# Substitutions in a minibinder directed at holo-[acyl-carrier-protein] synthase

The binder covered a largely helical surface of holo-[acyl-carrier-protein] synthase from Campylobacterota, where aromatic side chains lay among basic residues, a few acidic ones and a neighbouring loop. The binder was a 90-residue minibinder. All structures and outcomes described here were computed from models of the interface, and none was measured.

Target sequence: MKIGTDIVAISRIENSITKFGDVFLDKFLNPDEKKNVLKIESIAGLWASKEAISKALGCGIGKDLSFKDIIIFKDEKNAPHFRLEKKAQEKHQIKESSLSISHDGGFAIGVVVIIL

Starting binder sequence: VDKFKIAALMDANALTILDALNDGKTKAEIDISDYMNPENYYEAAGGDKKAGEKEYKKVEKLLKKILKKSGGDPEAFEKLADKQVDEMLQ

Structure prediction before any mutation:
Amino acid sequence: MKIGTDIVAISRIENSITKFGDVFLDKFLNPDEKKNVLKIESIAGLWASKEAISKALGCGIGKDLSFKDIIIFKDEKNAPHFRLEKKAQEKHQIKESSLSISHDGGFAIGVVVIIL
Amino acid sequence: VDKFKIAALMDANALTILDALNDGKTKAEIDISDYMNPENYYEAAGGDKKAGEKEYKKVEKLLKKILKKSGGDPEAFEKLADKQVDEMLQ
């Protein structure tokens, strides 16, 4: 069982969006994720969640796992989940997972539990 | 090579390194190349692997310099990285 957590200042993500717009979003978010996000707080939540997932896997975001390898989605009850892109799933072999995302007070938090 | 895309990649890579510093990793524990993906730079160069590799190495060198100058301090690293990204956009 692996746990990953990440906290990010929403303003930090906002600054990158202000500078780079869709170029930043497109490097970080998949098309479906981008269409479903209405607020900067939610975007920061996705960033924190993808970072948290990378920490639980023990590699961080970089050469072994990209932001685009991680696909976050919501179920019919509006609860967040994730899956890995096929090559990343074959590499990392996730069996079970649970994801929680929150934001308040200018920060966004991602928490994940992963069973390998 | 799209310089705007390179600056955006440096910004994203710097944020990932900043996250590691905020988690308590020291500058000695951070290998900049572990936080970068060369494939993203090849894409920013329009698929030109040689041109993309050149930009990757340039950004890697800049991030190594910034990490060293920061002393591994997260606030110093953030300020130096933001300054470098802003300079790339001008």

In the starting design, binder helix 1 ran from target F20 and V23, past W47, to K55. Binder helix 4 met target R12, K19 and F20, and a binder loop reached target K63. Each step was made on the best design so far, called the reference, and compared with it.

## Helix 1 and the aromatic surface

Step 1 introduced A8W/T16V in helix 1, where A8 had rested on target F20 and T16 on target I61. The pair was expected to weaken binding greatly and was not kept. W8 reached target F20, F24 and K27, and V16 met target I61 and F67, but binder L9 lost target K27 and binder K5 came near that like charge. The bulky indole may have disturbed the surroundings of that lysine, although the substitutions were not separated.

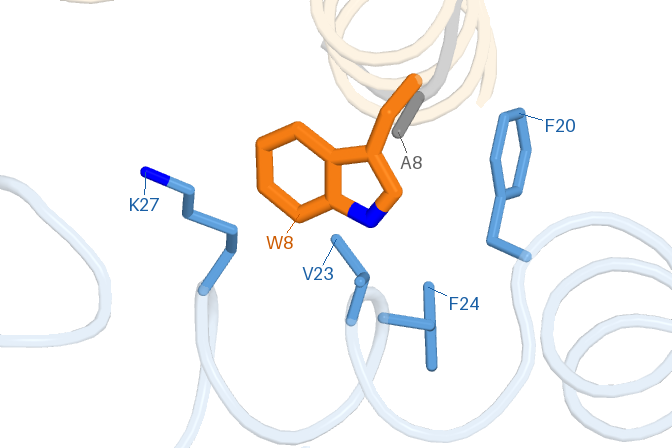
Binder A8W is shown with target F20, V23, F24 and K27, with the old side chain in gray, the new one in orange and target residues in blue. Only one of the repeated predictions is pictured each time, with dashes for its possible hydrogen bonds; only those that persist from model to model count as bonds in the text.

Step 2 introduced L15I/N40D. L15 in helix 1 had lain against target R12, F24 and W47, whereas N40 in helix 2 had no steady contact. The pair was evaluated for its effect on binding, and the prediction was favorable, so it entered the reference. I15 kept the same partners, and D40 formed a salt bridge with target K27. Either the added charge pair or a better fit of the branched isoleucine could have been responsible.

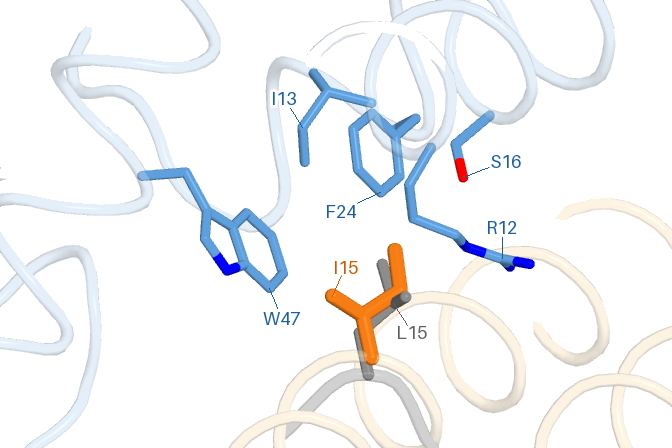
Binder L15I is shown with target R12, I13, S16, F24 and W47.

Step 3 made the single substitution A12L in helix 1, where the alanine had contacted only target K27. Carrying A12L, the modelled complex appeared more stable than the reference, and the substitution was retained. L12 lay against target F24, K27, W47 and F67. The leucine probably filled a hydrophobic space that a methyl group could not, outweighing a lost hydrogen bond between binder T16 and target E51.

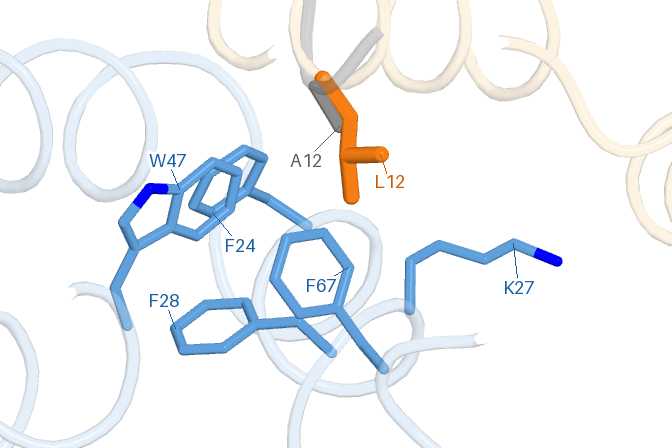
Binder A12L is shown with target F24, K27, F28, W47 and F67.

Step 4 introduced D11V/Y35M. D11 in helix 1 had made a salt bridge with target R12, a hydrogen bond to target S16 and contact with target F20, while Y35 in the loop had only grazed target I61 and G62. Per the model, binding moved downward, and the reference stood. V11 kept only target F20, and M35 remained peripheral. Loss of the aspartate's polar interactions seemed the likelier cause.

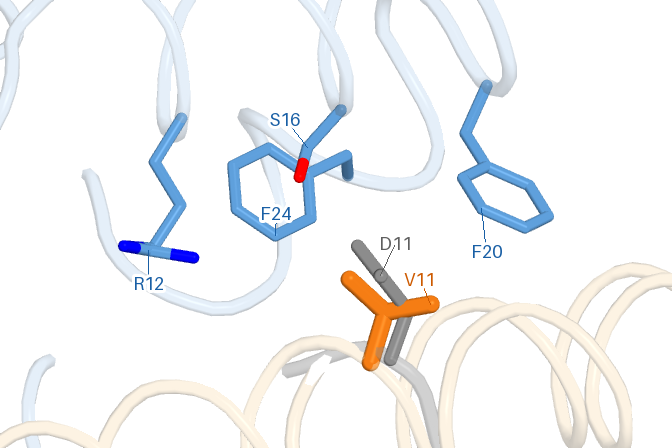
Binder D11V is shown with target R12, S16, F20 and F24.

Step 5 introduced I15W/Y35F/D82E. I15 had contacted target R12, F24 and W47, Y35 had skimmed the target loop, and D82 in helix 4 had paired with target R12. The set was expected to weaken binding and was dropped. W15 exchanged target F24 for I13, E82 turned to target K19, and F35 stayed marginal. Binder D11 also lost its salt bridge, suggesting that tryptophan was too large for the space beside target R12, though its effect was not isolated.

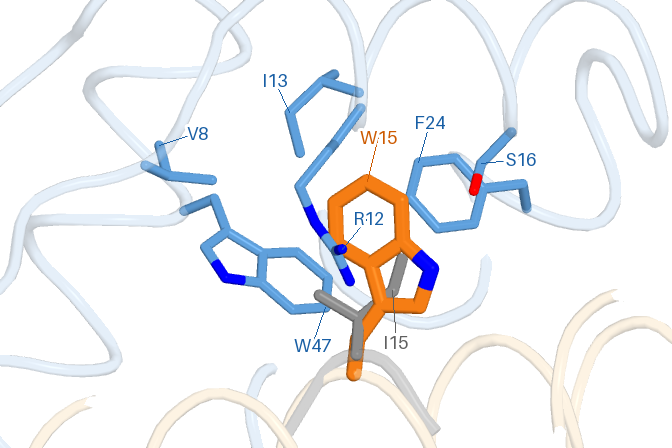
Binder I15W is shown with target V8, R12, I13, S16, F24 and W47.

Step 6 tested D11Y alone, replacing the aspartate that had engaged target R12, S16 and F20. Its effect on binding was evaluated, and the prediction was strongly unfavorable, so it was discarded. Y11 lay against target S16 and F20 without the hydrogen bond or salt bridge, and binder D82 also lost target R12. Together with D11V, this suggested that the site suited a small polar, acidic side chain better than added hydrophobic surface.

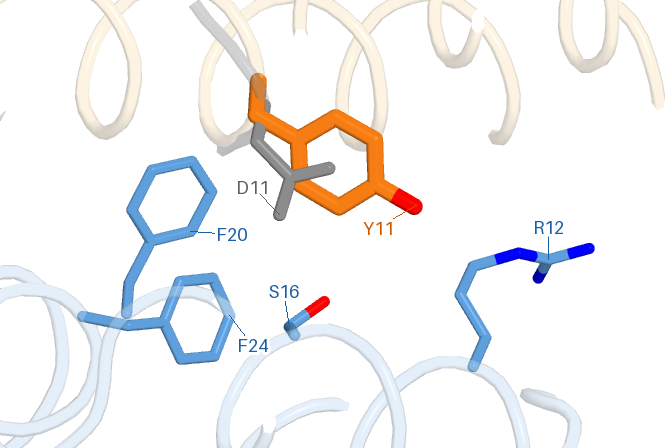
Binder D11Y is shown with target R12, S16, F20 and F24.

Step 7 introduced L12D/S33A. L12 had sat among target F24, K27, W47 and F67, and S33 in the loop had brushed target K63. Carrying the pair, the modelled complex appeared far less stable than the reference, which was kept. D12 scarcely reached the leucine's partners, A33 remained marginal, and binder I15 lost target F24. Placing a short, charged side chain beside aromatic rings probably sacrificed packing and added a cost for shedding water.

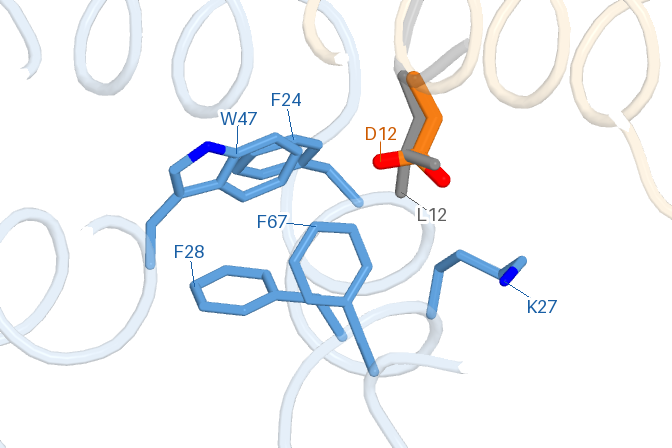
Binder L12D is shown with target F24, K27, F28, W47 and F67.

## The ends of helix 1, the loop and helix 4

Step 8 introduced F4M/D40E/D86N. F4 in helix 1 had covered target F20 and V23, D40 by then only grazed target K27, and D86 in helix 4 had paired with target K19. Per the model, binding moved neither up nor down appreciably, and the reference was unchanged. M4 kept both partners, E40 brushed target S66, and N86 hydrogen-bonded to target K19. These conservative replacements appeared to be tolerated, although opposing effects could have cancelled.

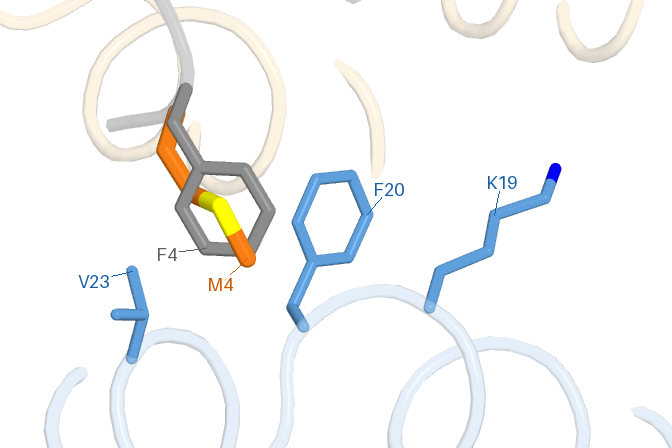
Binder F4M is shown with target K19, F20 and V23.

Step 9 introduced D19I/D34A. D19 in helix 1 had formed a salt bridge with target K55 while lying near the like charges of target D6 and E51, and D34 in the loop had paired with target K63. The substitutions were expected to weaken binding greatly and were not kept. The binder could not be placed reliably on the target, so no new contacts could be assigned. Removing both lysine partners may have left it poorly anchored.

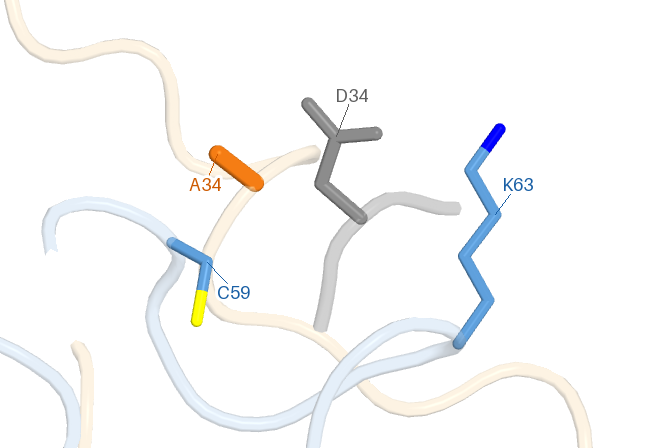
Binder D34A is shown with target C59 and K63.

Step 10 introduced Y35T/M36Y in the loop, where Y35 had lightly touched target I61 and G62, and M36 target G62 and K63. The pair was evaluated, and the computed call on binding was unfavorable, leaving the reference in place. Both new side chains remained at the fringe of the target loop. The contacts did not explain the decline.

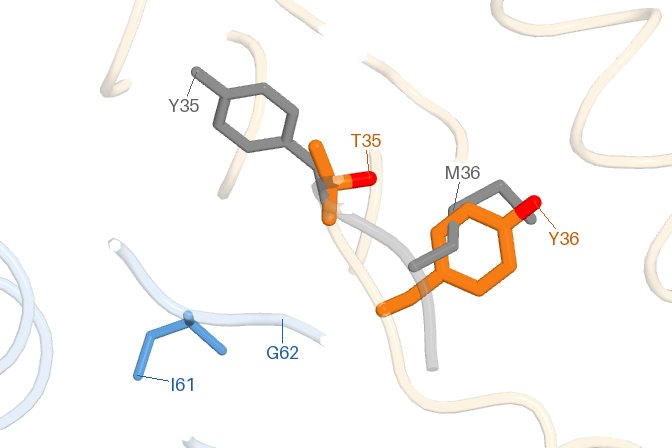
Binder Y35T/M36Y is shown with target I61 and G62.

Step 11 introduced M36Y/D86W/L89Y. M36 had skimmed the target loop, while in helix 4 D86 had paired with target K19 and L89 had rested on target K19 and F20. Carrying this set, the modelled complex appeared far less stable than the reference, and the set was dropped. W86 made no steady contact, Y89 kept only target F20, and Y36 stayed marginal. The large rings probably disengaged helix 4 from target K19, which the smaller N86 had still reached, although M36Y may have contributed.

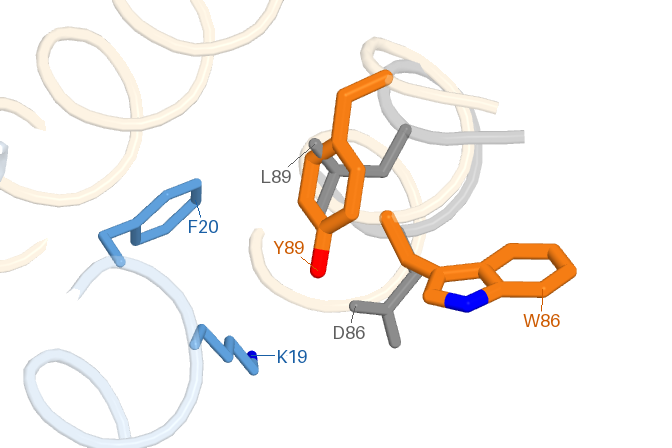
Binder D86W/L89Y is shown with target K19 and F20.

Step 12 introduced I15V/D23L in helix 1. I15 had contacted target R12, F24 and W47, and D23 had paired with target K55 near target D6. Per the model, binding moved sharply downward, and the reference stood. V15 no longer reached target F24, and L23 lay against target D6 and K55 with no charge to offer. Binder D19 and D34 also lost their salt bridges. Reduced packing and the combined loss of charge pairs probably outweighed new contacts from binder L18 and N37.

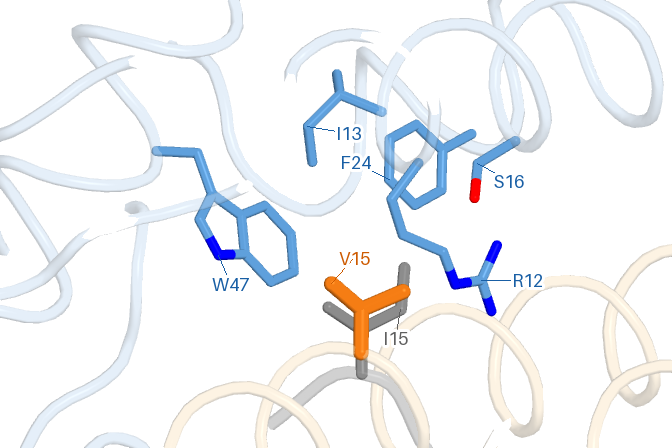
Binder I15V is shown with target R12, I13, S16, F24 and W47.

## The surface around target W47

Step 13 introduced T16V/K49E/G52A. T16 had lain against target W47 and F67, whereas K49 and G52 in helix 3 had no steady target contact. The set was expected to improve binding and was carried forward. V16 added target I61, consistent with a methyl group suiting this hydrophobic patch better than a hydroxyl. E49 and A52 made no steady contact but might have helped through overall charge or helix stability, so credit could not be assigned. The result also pointed to A8W as the likelier liability in step 1.

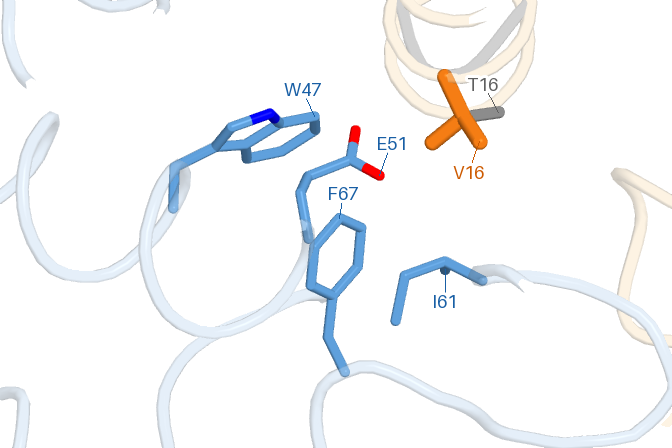
Binder T16V is shown with target W47, E51, I61 and F67.

Step 14 introduced K5T/V16R/D82N. K5 in helix 1 had grazed target V23, V16 had contacted target W47, I61 and F67, and D82 had paired with target R12. On evaluation, the predicted effect on binding was unfavorable, and the set was not kept. R16 retained the valine's partners, adding a salt bridge with target E51 and a hydrogen bond to the backbone of target I61, while T5 stayed peripheral. However, N82 lost target R12, and binder D34 and M36 lost their bonds to target K63. The long arginine may have gained its contacts at the expense of the loop pairing.

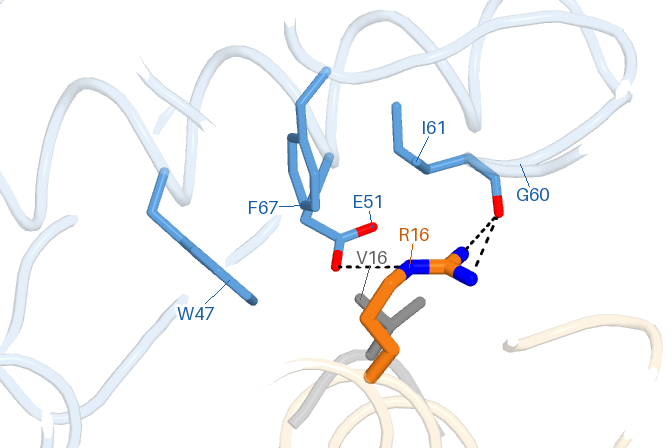
Binder V16R is shown with target W47, E51, G60, I61 and F67.

Step 15 introduced F4V/D19E/E78A. F4 had covered target F20 and V23, D19 had touched target E51 and paired with target K55, and E78 in helix 4 had paired with target R12. Carrying the set, the modelled complex appeared about as stable as the reference, which was retained. V4 kept both partners, and E19 traded its salt bridge for a hydrogen bond to target W47. Binder positions 11 and 78 both lost their salt bridges to target R12. These charge pairs were perhaps dispensable, or were offset by the new contacts.

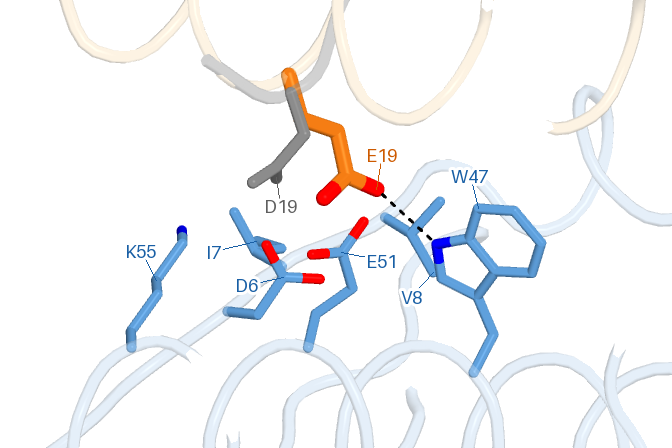
Binder D19E is shown with target D6, I7, V8, W47, E51 and K55.

Step 16 tested L12S alone, replacing the leucine that had lain against target F24, K27, W47 and F67. Per the model, binding moved downward, and the substitution was discarded. S12 only brushed target F24, K27 and W47, and binder V16 lost target W47. As with alanine and aspartate, the side chain was probably too short to fill this hydrophobic site.

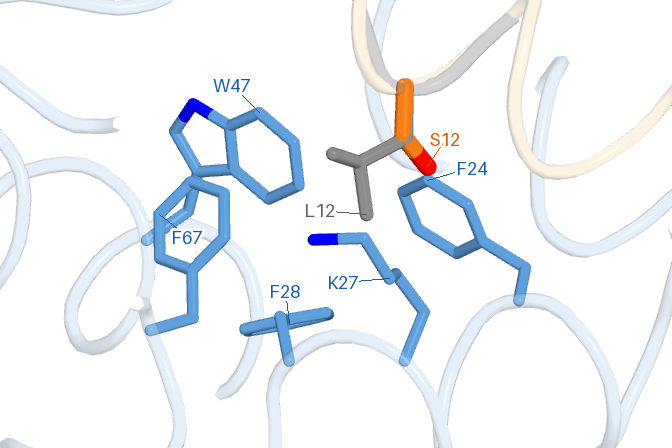
Binder L12S is shown with target F24, K27, F28, W47 and F67.

## The interface as a whole

The best design overall came from step 13 and carried A12L/L15I/T16V/N40D/K49E/G52A. It was predicted to bind far better than the starting design, and its interface was modelled with confidence.

Final binder sequence: VDKFKIAALMDLNAIVILDALNDGKTKAEIDISDYMNPEDYYEAAGGDEKAAEKEYKKVEKLLKKILKKSGGDPEAFEKLADKQVDEMLQ

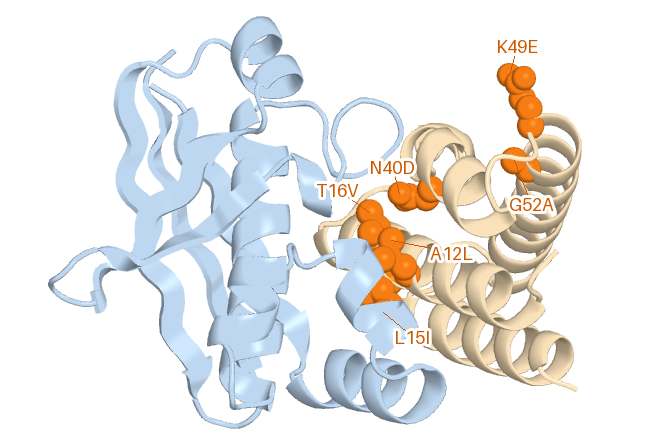
The whole final complex is shown with the target in pale blue, the binder in pale orange and the side chains that differ from the start as orange spheres.

The predictions favored a core of medium-sized aliphatic side chains on binder helix 1. Leucine at position 12, against target F24, W47 and F67, had the most direct support. Isoleucine at 15 and valine at 16 extended that core, although each arrived with other substitutions. Binder A7, A8, V85 and L89 surrounded target F20, while position 4 appeared to accept phenylalanine, methionine or valine.

Around the core, the predictions favored acidic binder residues facing the target's basic rim: D11 at target R12 and S16, D19 and D23 at target K55, D34 at target K63, D82 at target R12 and D86 at target K19. Conservative changes at binder positions 19 and 86 appeared tolerable. The designs predicted to bind less well suggested avoiding small or charged residues at binder position 12, hydrophobic replacements for the interface aspartates, tryptophan at 8 or 15, arginine at 16, and changes that disturb the binder loop beside target K63.